# Changing a minibinder's interface with a lytic transglycosylase

The target was a lytic transglycosylase domain-containing protein from Enterobacterales: MFYFRVSALLPIFYLSVFLFSTQVHAFCFKEAGERYGVDPLLLIAIAQTESGLVPTATNINKKGTPKESIDIGLMQINSIWFGQLSNEWGITRKDLLNNPCQNVYVGAYILALNIKKNGVNWKSIGAYNAGFSDKTEAARIKYAKKVYNFYIQLLSKNRDIVIANASRGVLVK

The starting design was a 78-residue minibinder: MSISKEELLSSPKFQEFLKKVRKTAEKLEKLKENGGSPEEAAAVIEEFIETSPKPYEELAFAIGEFLFKKYIESKRKR

Co-folded model of the target and the binder:
């Protein structure tokens, strides 16, 4: 009788430690959104557009040229940021690949910079991919449409459930 | 606003855009009356965004987001 109750407490304690471990690997859309004043559903829509919610996603831009760059992780953080991230925050390329939560925080920060520059609007969101140049207007609008379509779909669903599922990588396989 | 009205009358593209806005709002009202789901309203907004003419795409994002959020709020608050 008493051994059974003691044994039941061990699984509960182990489950608590396990839950903290999975929370370390969770995609921090809610926390990052709150930190930088952006809608977590918008961050999820960007991550869906950028990586399909795949935390190990990578892309090489202009491969084999002097302008070659690399996009890393859930939010596709460009290598132009790596020097600043390392110097100011101690965030490495390996961190961006292996720590999805940090990747999302960095992506939210970059989006917040666009918002500070141009306001809370879809031009700022499209600029996440294409910047604000008049030369890139078509690319900026095309990107914004992709994010917008995901965002509207997410708004049509239960907010708390969407955020919880996306933070576990469940929305898209 | 006489200046704004004259600009609207001289801009066929803007009048075409205003027609799309009105049609979209009417579709959303009919969906609401018929008990349409948020997912059905999302499809209406997606069509509005995809078919909005240049140079009004960014304005369409703002209007579409507003119309959709209004629809969702009306379904929750009554």
């Amino acid at each position: 009788m008493f051994y059974f109750r003691v044994s039941a407490l061990l699984p509960i304690f182990y489950l608590s430690v396990f839950l903290f471990s999975t929370q370390v690997h969770a995609f921090c859309f809610k926390e990052a959104g709150e930190r930088y004043g952006v809608d977590p559903l918008l961050l999820i829509a960007i991550a869906q557009t950028e990586s399909g919610l795949v935390p190990t996603a990578t892309n090489i831009n202009k491969k084999g040229t002097p302008k070659e760059s690399i996009d890393i992780g859930l939010m596709q953080i460009n290598s132009i940021w790596f020097g600043q991230l390392s110097n100011e925050w101690g965030i490495t390329r390996k961190d961006l690949l292996n720590n999805p939560c940090q990747n999302v925080y960095v992506g939210a920060y970059i989006l917040a910079l666009n918002i500070k520059k141009n306001g809370v609007n879809w031009k700022s969101i499209g600029a996440y991919n294409a910047g604000f140049s008049d030369k890139t207007e078509a690319a900026r609008i095309k990107y914004a449409k992709k994010v917008y379509n995901f965002y509207i779909q997410l708004l049509s669903k239960n907010r708390d459930i969407v955020i919880a599922n996306a933070s576990r990588g469940v929305l898209v396989k | 606003m006489s200046i704004s009205k004259e600009e609207l009358l001289s801009s066929p593209k803007f009048q075409e855009f205003l027609k799309k806005v009105r049609k979209t709002a009417e579709k959303l009202e009919k969906l609401k009356e018929n008990g349409g789901s948020p997912e059905e309203a999302a499809a209406v907004i997606e069509e509005f965004i995809e078919t909005s003419p240049k140079p009004y795409e960014e304005l369409a994002f703002a209007i579409g987001e507003f119309l959709f959020k209004k629809y969702i709020e009306s379904k929750r608050k009554r």

The site was helical, spanning target Ile141 to Ser156 and taking in nearby Trp122 and Lys123. The binder faced it with helices 3 and 4.

Binding was never measured, and every structure and effect described here came from a structure prediction model. Each variant was built on and compared with the baseline, the best design up to that point.

## Helix 4, from Glu57 to Phe68

The first variant changed binder Glu58 to Arg and Glu65 to Phe. Glu58 had touched target Lys123, and Glu65 had hydrogen-bonded to target Trp122 and Tyr148. Predicted affinity fell sharply, and the binder could not be placed reliably. Repulsion from Lys123 or a lost hydrogen bond may have been responsible.

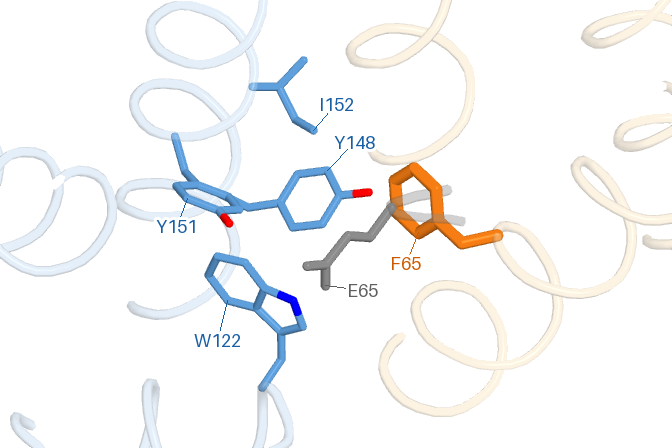
Glu65 to Phe, overlaid on the baseline pose near target Trp122 and Tyr148, with the old side chain gray, the new one orange and target residues blue. Throughout, dashed lines are the polar contacts of just the one model drawn; only those that persist from model to model count as bonds in the text.

Binder Glu57, which rested against target Ile141, was next changed to Arg. The result was a large predicted loss, with no dependable complex. Target Lys145 lay nearby, so a positive charge may have been unwelcome here.

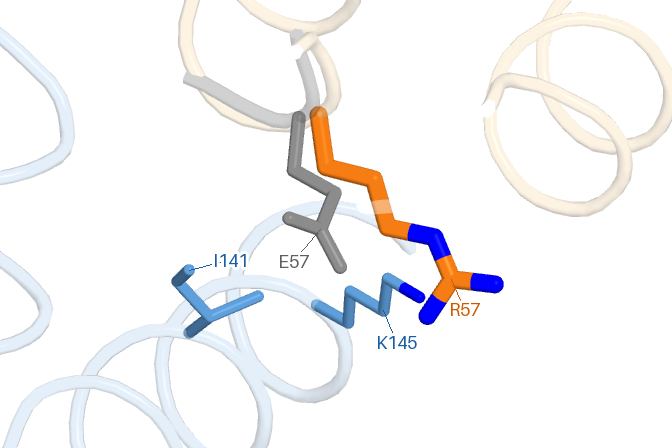
Glu57 to Arg, overlaid on the baseline pose beside target Ile141 and Lys145.

Changing binder Phe68 to His replaced a ring that touched target Ile152, Leu155 and Ser156. Predicted affinity dropped steeply, and the binding mode became uncertain. The smaller, more polar histidine probably suited this mostly hydrophobic patch poorly.

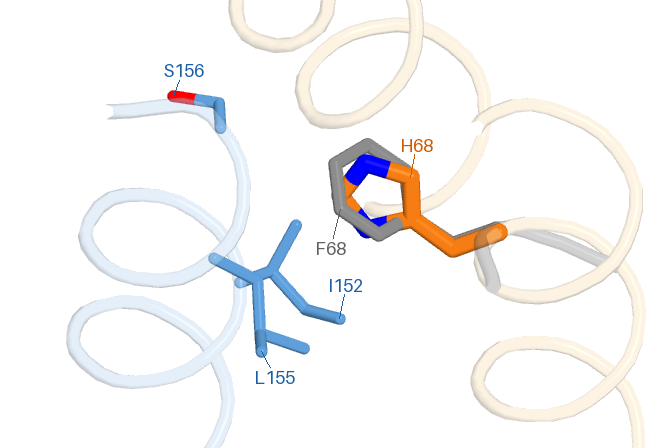
Phe68 to His, overlaid on the baseline pose near target Ile152, Leu155 and Ser156.

## Both helices, from target Arg140 to Ser156

On binder helix 3, Ala42 only grazed target Ile152. Changing it to Val gave a predicted gain, and this variant became the baseline. Val42 lay against target Ile152 and Gln153, its two extra methyl groups probably filling empty space. Elsewhere, binder Glu58 and Phe61 reached target Ile141, and binder Glu65 met target Tyr151.

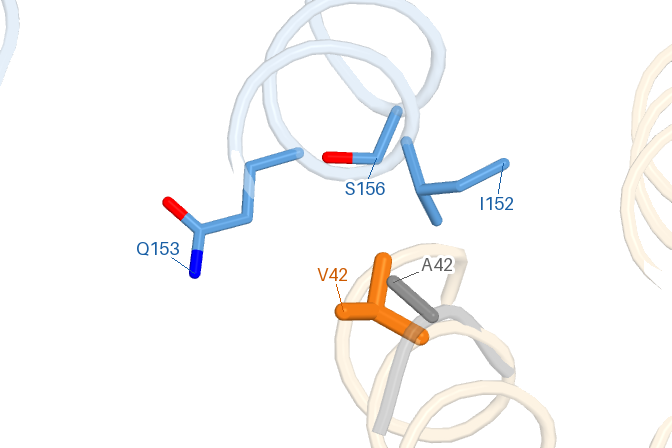
Ala42 to Val beside target Ile152, Gln153 and Ser156.

The next variant paired binder Ile49 to Phe with Glu58 to His. Ile49 had touched target Lys145 and Tyr148, while Glu58 had touched target Lys123 and Ile141 and formed a salt bridge with Arg140. A large predicted loss followed, leaving no trustworthy pose. Crowding at position 49 and loss of the salt bridge were both plausible causes.

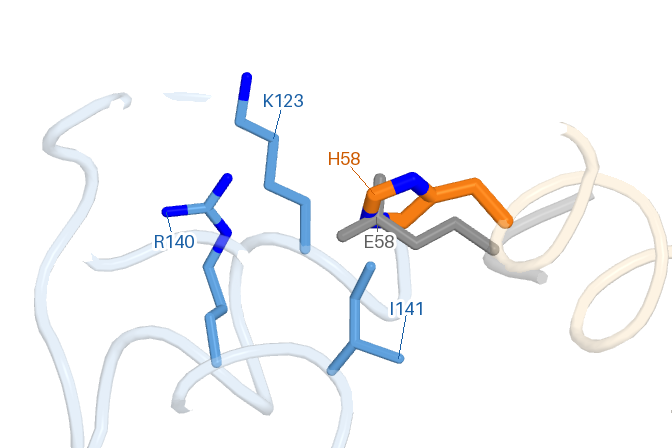
Glu58 to His, overlaid on the baseline pose near target Lys123, Arg140 and Ile141.

Binder Ile49 to Met and Phe68 to Trp were then combined. The isoleucine had met target Lys145 and Tyr148, and the phenylalanine target Ile152, Leu155 and Ser156. Predicted affinity fell far below the baseline. The complex was too uncertain to interpret, and this pair alone could not show which change was at fault.

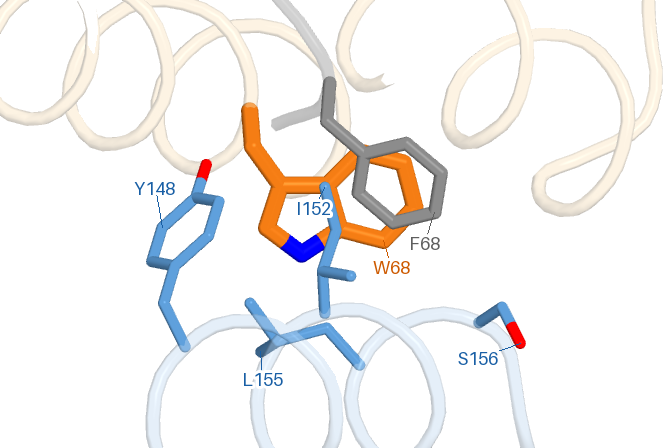
Phe68 to Trp with target Tyr148, Ile152, Leu155 and Ser156.

Another variant changed binder Val42 to Leu and Glu57 to Ser. Val42 had contacted target Ile152 and Gln153, and Glu57 target Ile141. The predicted loss was severe, and the binder had no clear placement. Leucine may have been too long for the space, or serine may have lacked useful reach and charge.

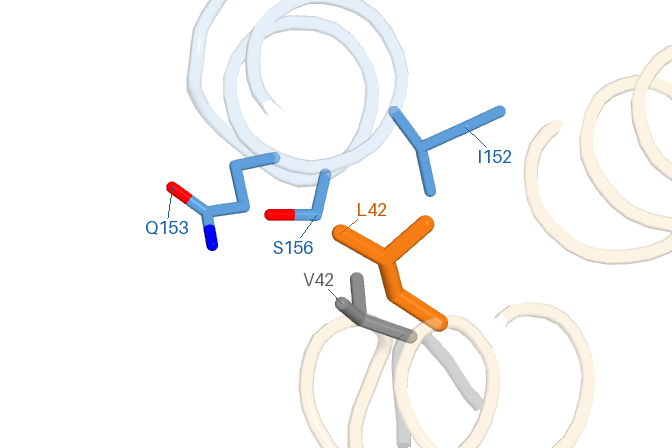
Val42 to Leu, overlaid on the baseline pose beside target Ile152 and Gln153.

Binder Phe68, still against target Ile152, Leu155 and Ser156, was then changed to Trp on its own. Predicted affinity plunged, and no reliable pose emerged. This change could therefore have accounted for the earlier loss alongside Met49. With histidine also disfavored, the patch seemed to prefer a nonpolar ring of phenylalanine's size.

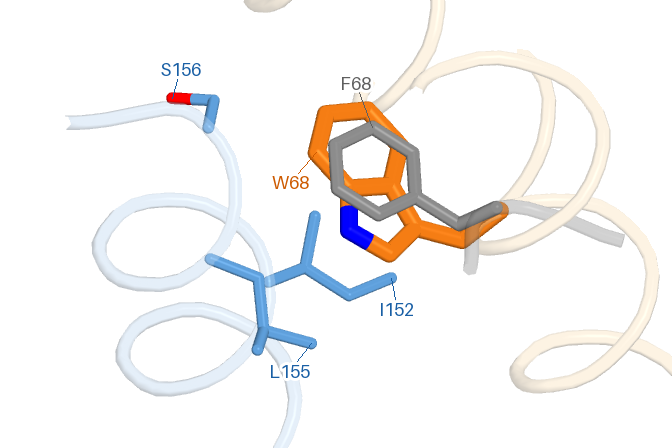
Phe68 to Trp beside target Ile152, Leu155 and Ser156.

Binder Val42 to Trp came next, together with Arg76 to Asp. The valine had touched target Ile152 and Gln153, whereas the arginine had made no consistent contact. This brought a large predicted loss and an unresolved binding mode. Tryptophan probably overfilled the space at position 42, although the charge reversal could have contributed.

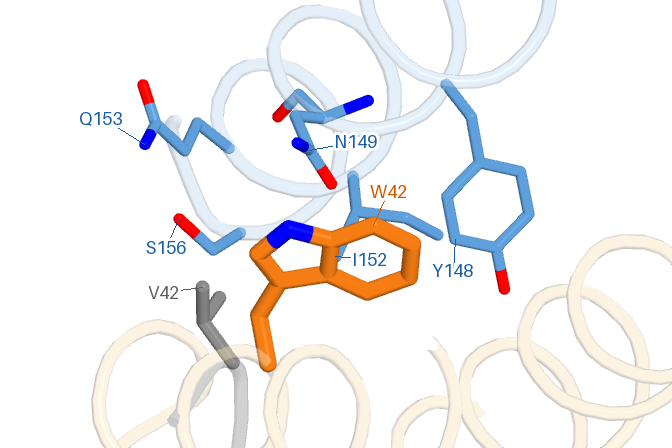
Val42 to Trp, overlaid on the baseline pose near target Asn149, Ile152 and Gln153.

## The center, around target Tyr148

Binder Glu46 and Phe61 were both changed to Met. In the baseline, Glu46 had hydrogen-bonded to target Gln153, and Phe61 had sat among target Trp122, Ile141, Ala144, Lys145 and Tyr148. Predicted affinity rose, and both changes were carried forward.

Met46 lay against target Tyr148, Asn149 and Ile152. Met61 kept all the ring's partners except Ile141 and made a backbone hydrogen bond with Tyr148. Binder Glu65 gained contact with Tyr148, while binder Glu58 left Ile141 and binder Lys69 lost a hydrogen bond to target Tyr151. Broader hydrophobic packing may explain the gain, but neither change was tested alone.

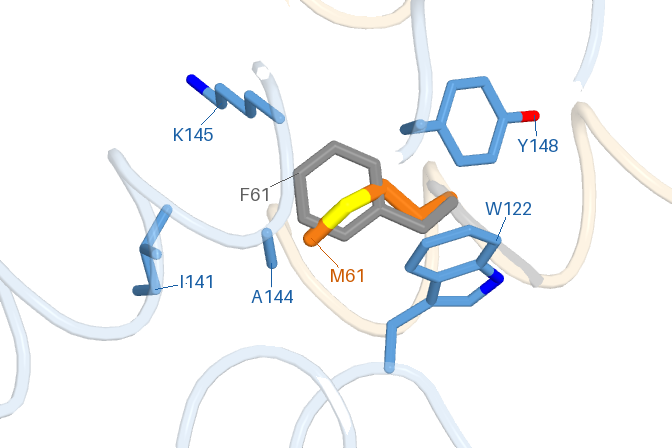
Phe61 to Met among target Trp122, Ile141, Ala144, Lys145 and Tyr148.

The following variant changed binder Ile45 to Met and Ile49 to Val. Both isoleucines had touched target Tyr148, with Ile45 also meeting target Ile152 and Ile49 target Lys145. A predicted gain made this the new baseline. Met45 retained only Ile152, Val49 kept both partners, and binder Glu58 regained target Ile141. Binder Met61 and Glu65 lost their backbone hydrogen bonds with Tyr148, and Glu65 its packing there. These contacts did not readily explain the gain.

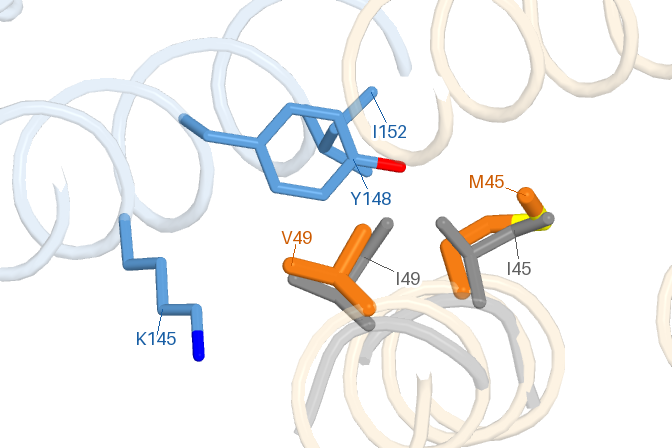
Ile45 to Met and Ile49 to Val beside target Lys145, Tyr148 and Ile152.

Binder Val42 to Ala and Met61 to Phe restored two starting residues. Val42 had touched target Ile152 and Gln153, and Met61 target Trp122, Ala144, Lys145 and Tyr148. Predicted affinity fell, so the baseline stood.

Ala42 only brushed target Ile152 and Ser156. Although Phe61 recovered target Ile141 and binder Pro38 met Ser156, binder Met45, Met46 and Val49 lost their contacts with target Ile152, Tyr148 and Lys145, respectively. Looser packing along helix 3 would fit the earlier benefit of Val42, though the share of position 61 remained unknown.

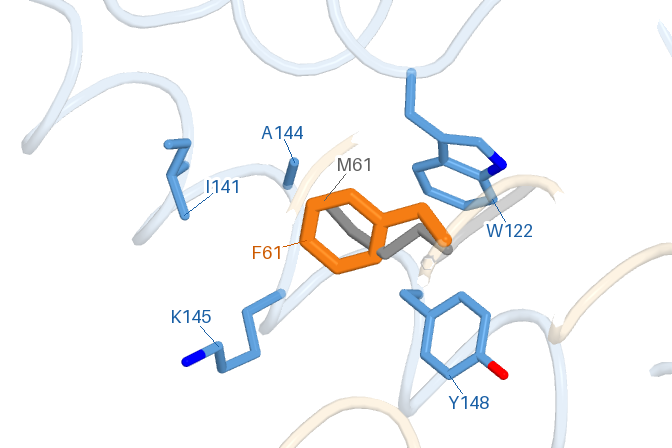
Met61 to Phe among target Trp122, Ile141, Ala144, Lys145 and Tyr148.

Binder Val49, which lay against target Lys145 and Tyr148, was changed to Glu. The predicted loss was large, and the model could not settle on a complex. The cost of partly burying a carboxylate probably outweighed any attraction to the lysine, whose long carbon chain can also serve as a hydrophobic surface.

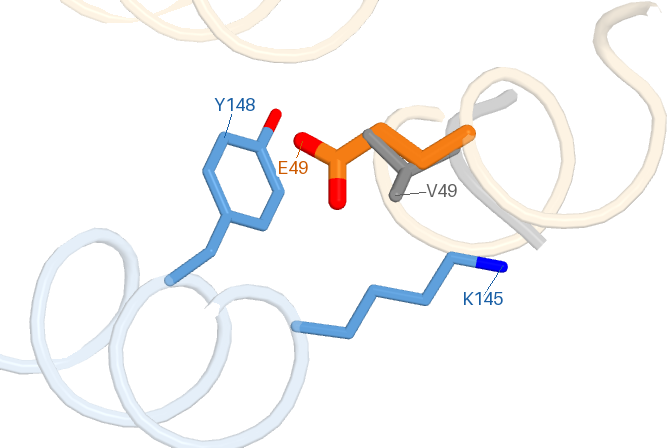
Val49 to Glu, overlaid on the baseline pose beside target Lys145 and Tyr148.

## The rim, near target Lys157 and Arg140

Binder Lys69 to Trp was paired with Arg76 to Val. Lys69 had touched target Tyr151 and Leu155, and in this baseline Arg76 had hydrogen-bonded to the backbone of target Lys157. Predicted affinity fell heavily. Neither new residue held a consistent contact, and binder Ile72 shifted from target Ser156 to Leu155. The long, flexible originals may have reached partners that their stiffer replacements could not.

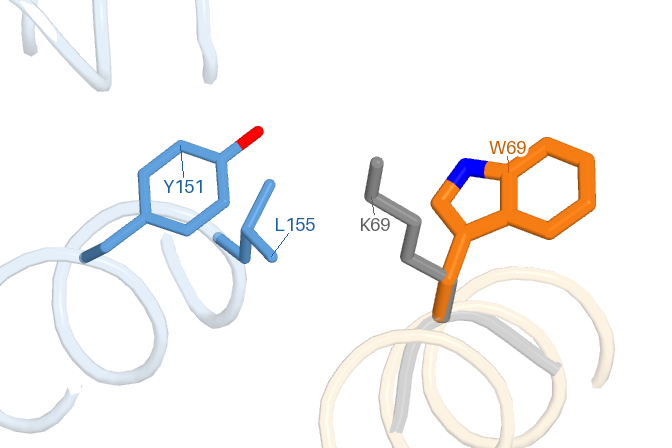
Lys69 to Trp near target Tyr151 and Leu155.

Binder Glu58 to Asp was combined with Arg76 to Ala. Glu58 had touched target Lys123 and Ile141 and formed a salt bridge with Arg140, while Arg76 had bonded to the backbone of target Lys157. Predicted affinity was essentially unchanged, and the baseline was kept.

Asp58 preserved only the salt bridge, and Ala76 made no lasting contact. Binder Met45 gained a backbone hydrogen bond with target Tyr148, while binder Met46 left that tyrosine and Ile72 left target Ser156. Charge seemed to matter more than length at position 58. Arg76 also appeared dispensable, which tentatively pointed to Trp69 as the cause of the preceding loss.

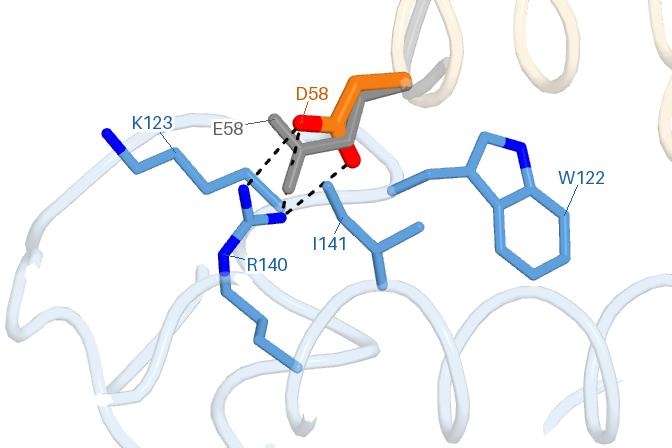
Glu58 to Asp near target Trp122, Lys123, Arg140 and Ile141.

## The whole interface

The best design carried Ala42 to Val, Ile45 to Met, Glu46 to Met, Ile49 to Val and Phe61 to Met, for a large predicted gain over the start.

Its sequence was: MSISKEELLSSPKFQEFLKKVRKTAEKLEKLKENGGSPEEAVAVMMEFVETSPKPYEELAMAIGEFLFKKYIESKRKR

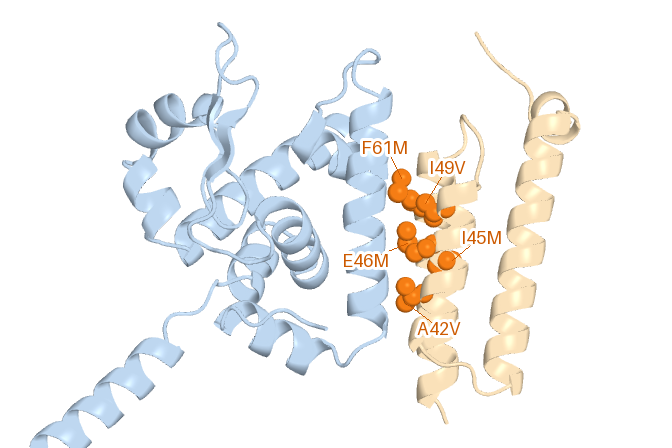
The final complex, with the target pale blue, the binder pale orange and side chains that differ from the start as orange spheres.

The predictions favored a hydrophobic binder face along target Lys145, Tyr148, Ile152 and Leu155. Single changes gave the clearest support to a small branched side chain at binder position 42, phenylalanine at 68 and a nonpolar residue at 49. Methionines at 45, 46 and 61 and valine at 49 were favored too, though they entered only in pairs.

Around that face, the predictions favored acidic binder residues at 57 and 58, near target Lys145 and Arg140. Less certainly, they supported keeping binder Glu65 as a hydrogen-bond partner for target Trp122, and binder Lys69 against target Tyr151 and Leu155. They argued against arginine at 57, glutamate at 49, and histidine or tryptophan at 68. Bulky aromatics at 42, 49, 65 and 69 also looked worth avoiding, although each was tried only alongside another change.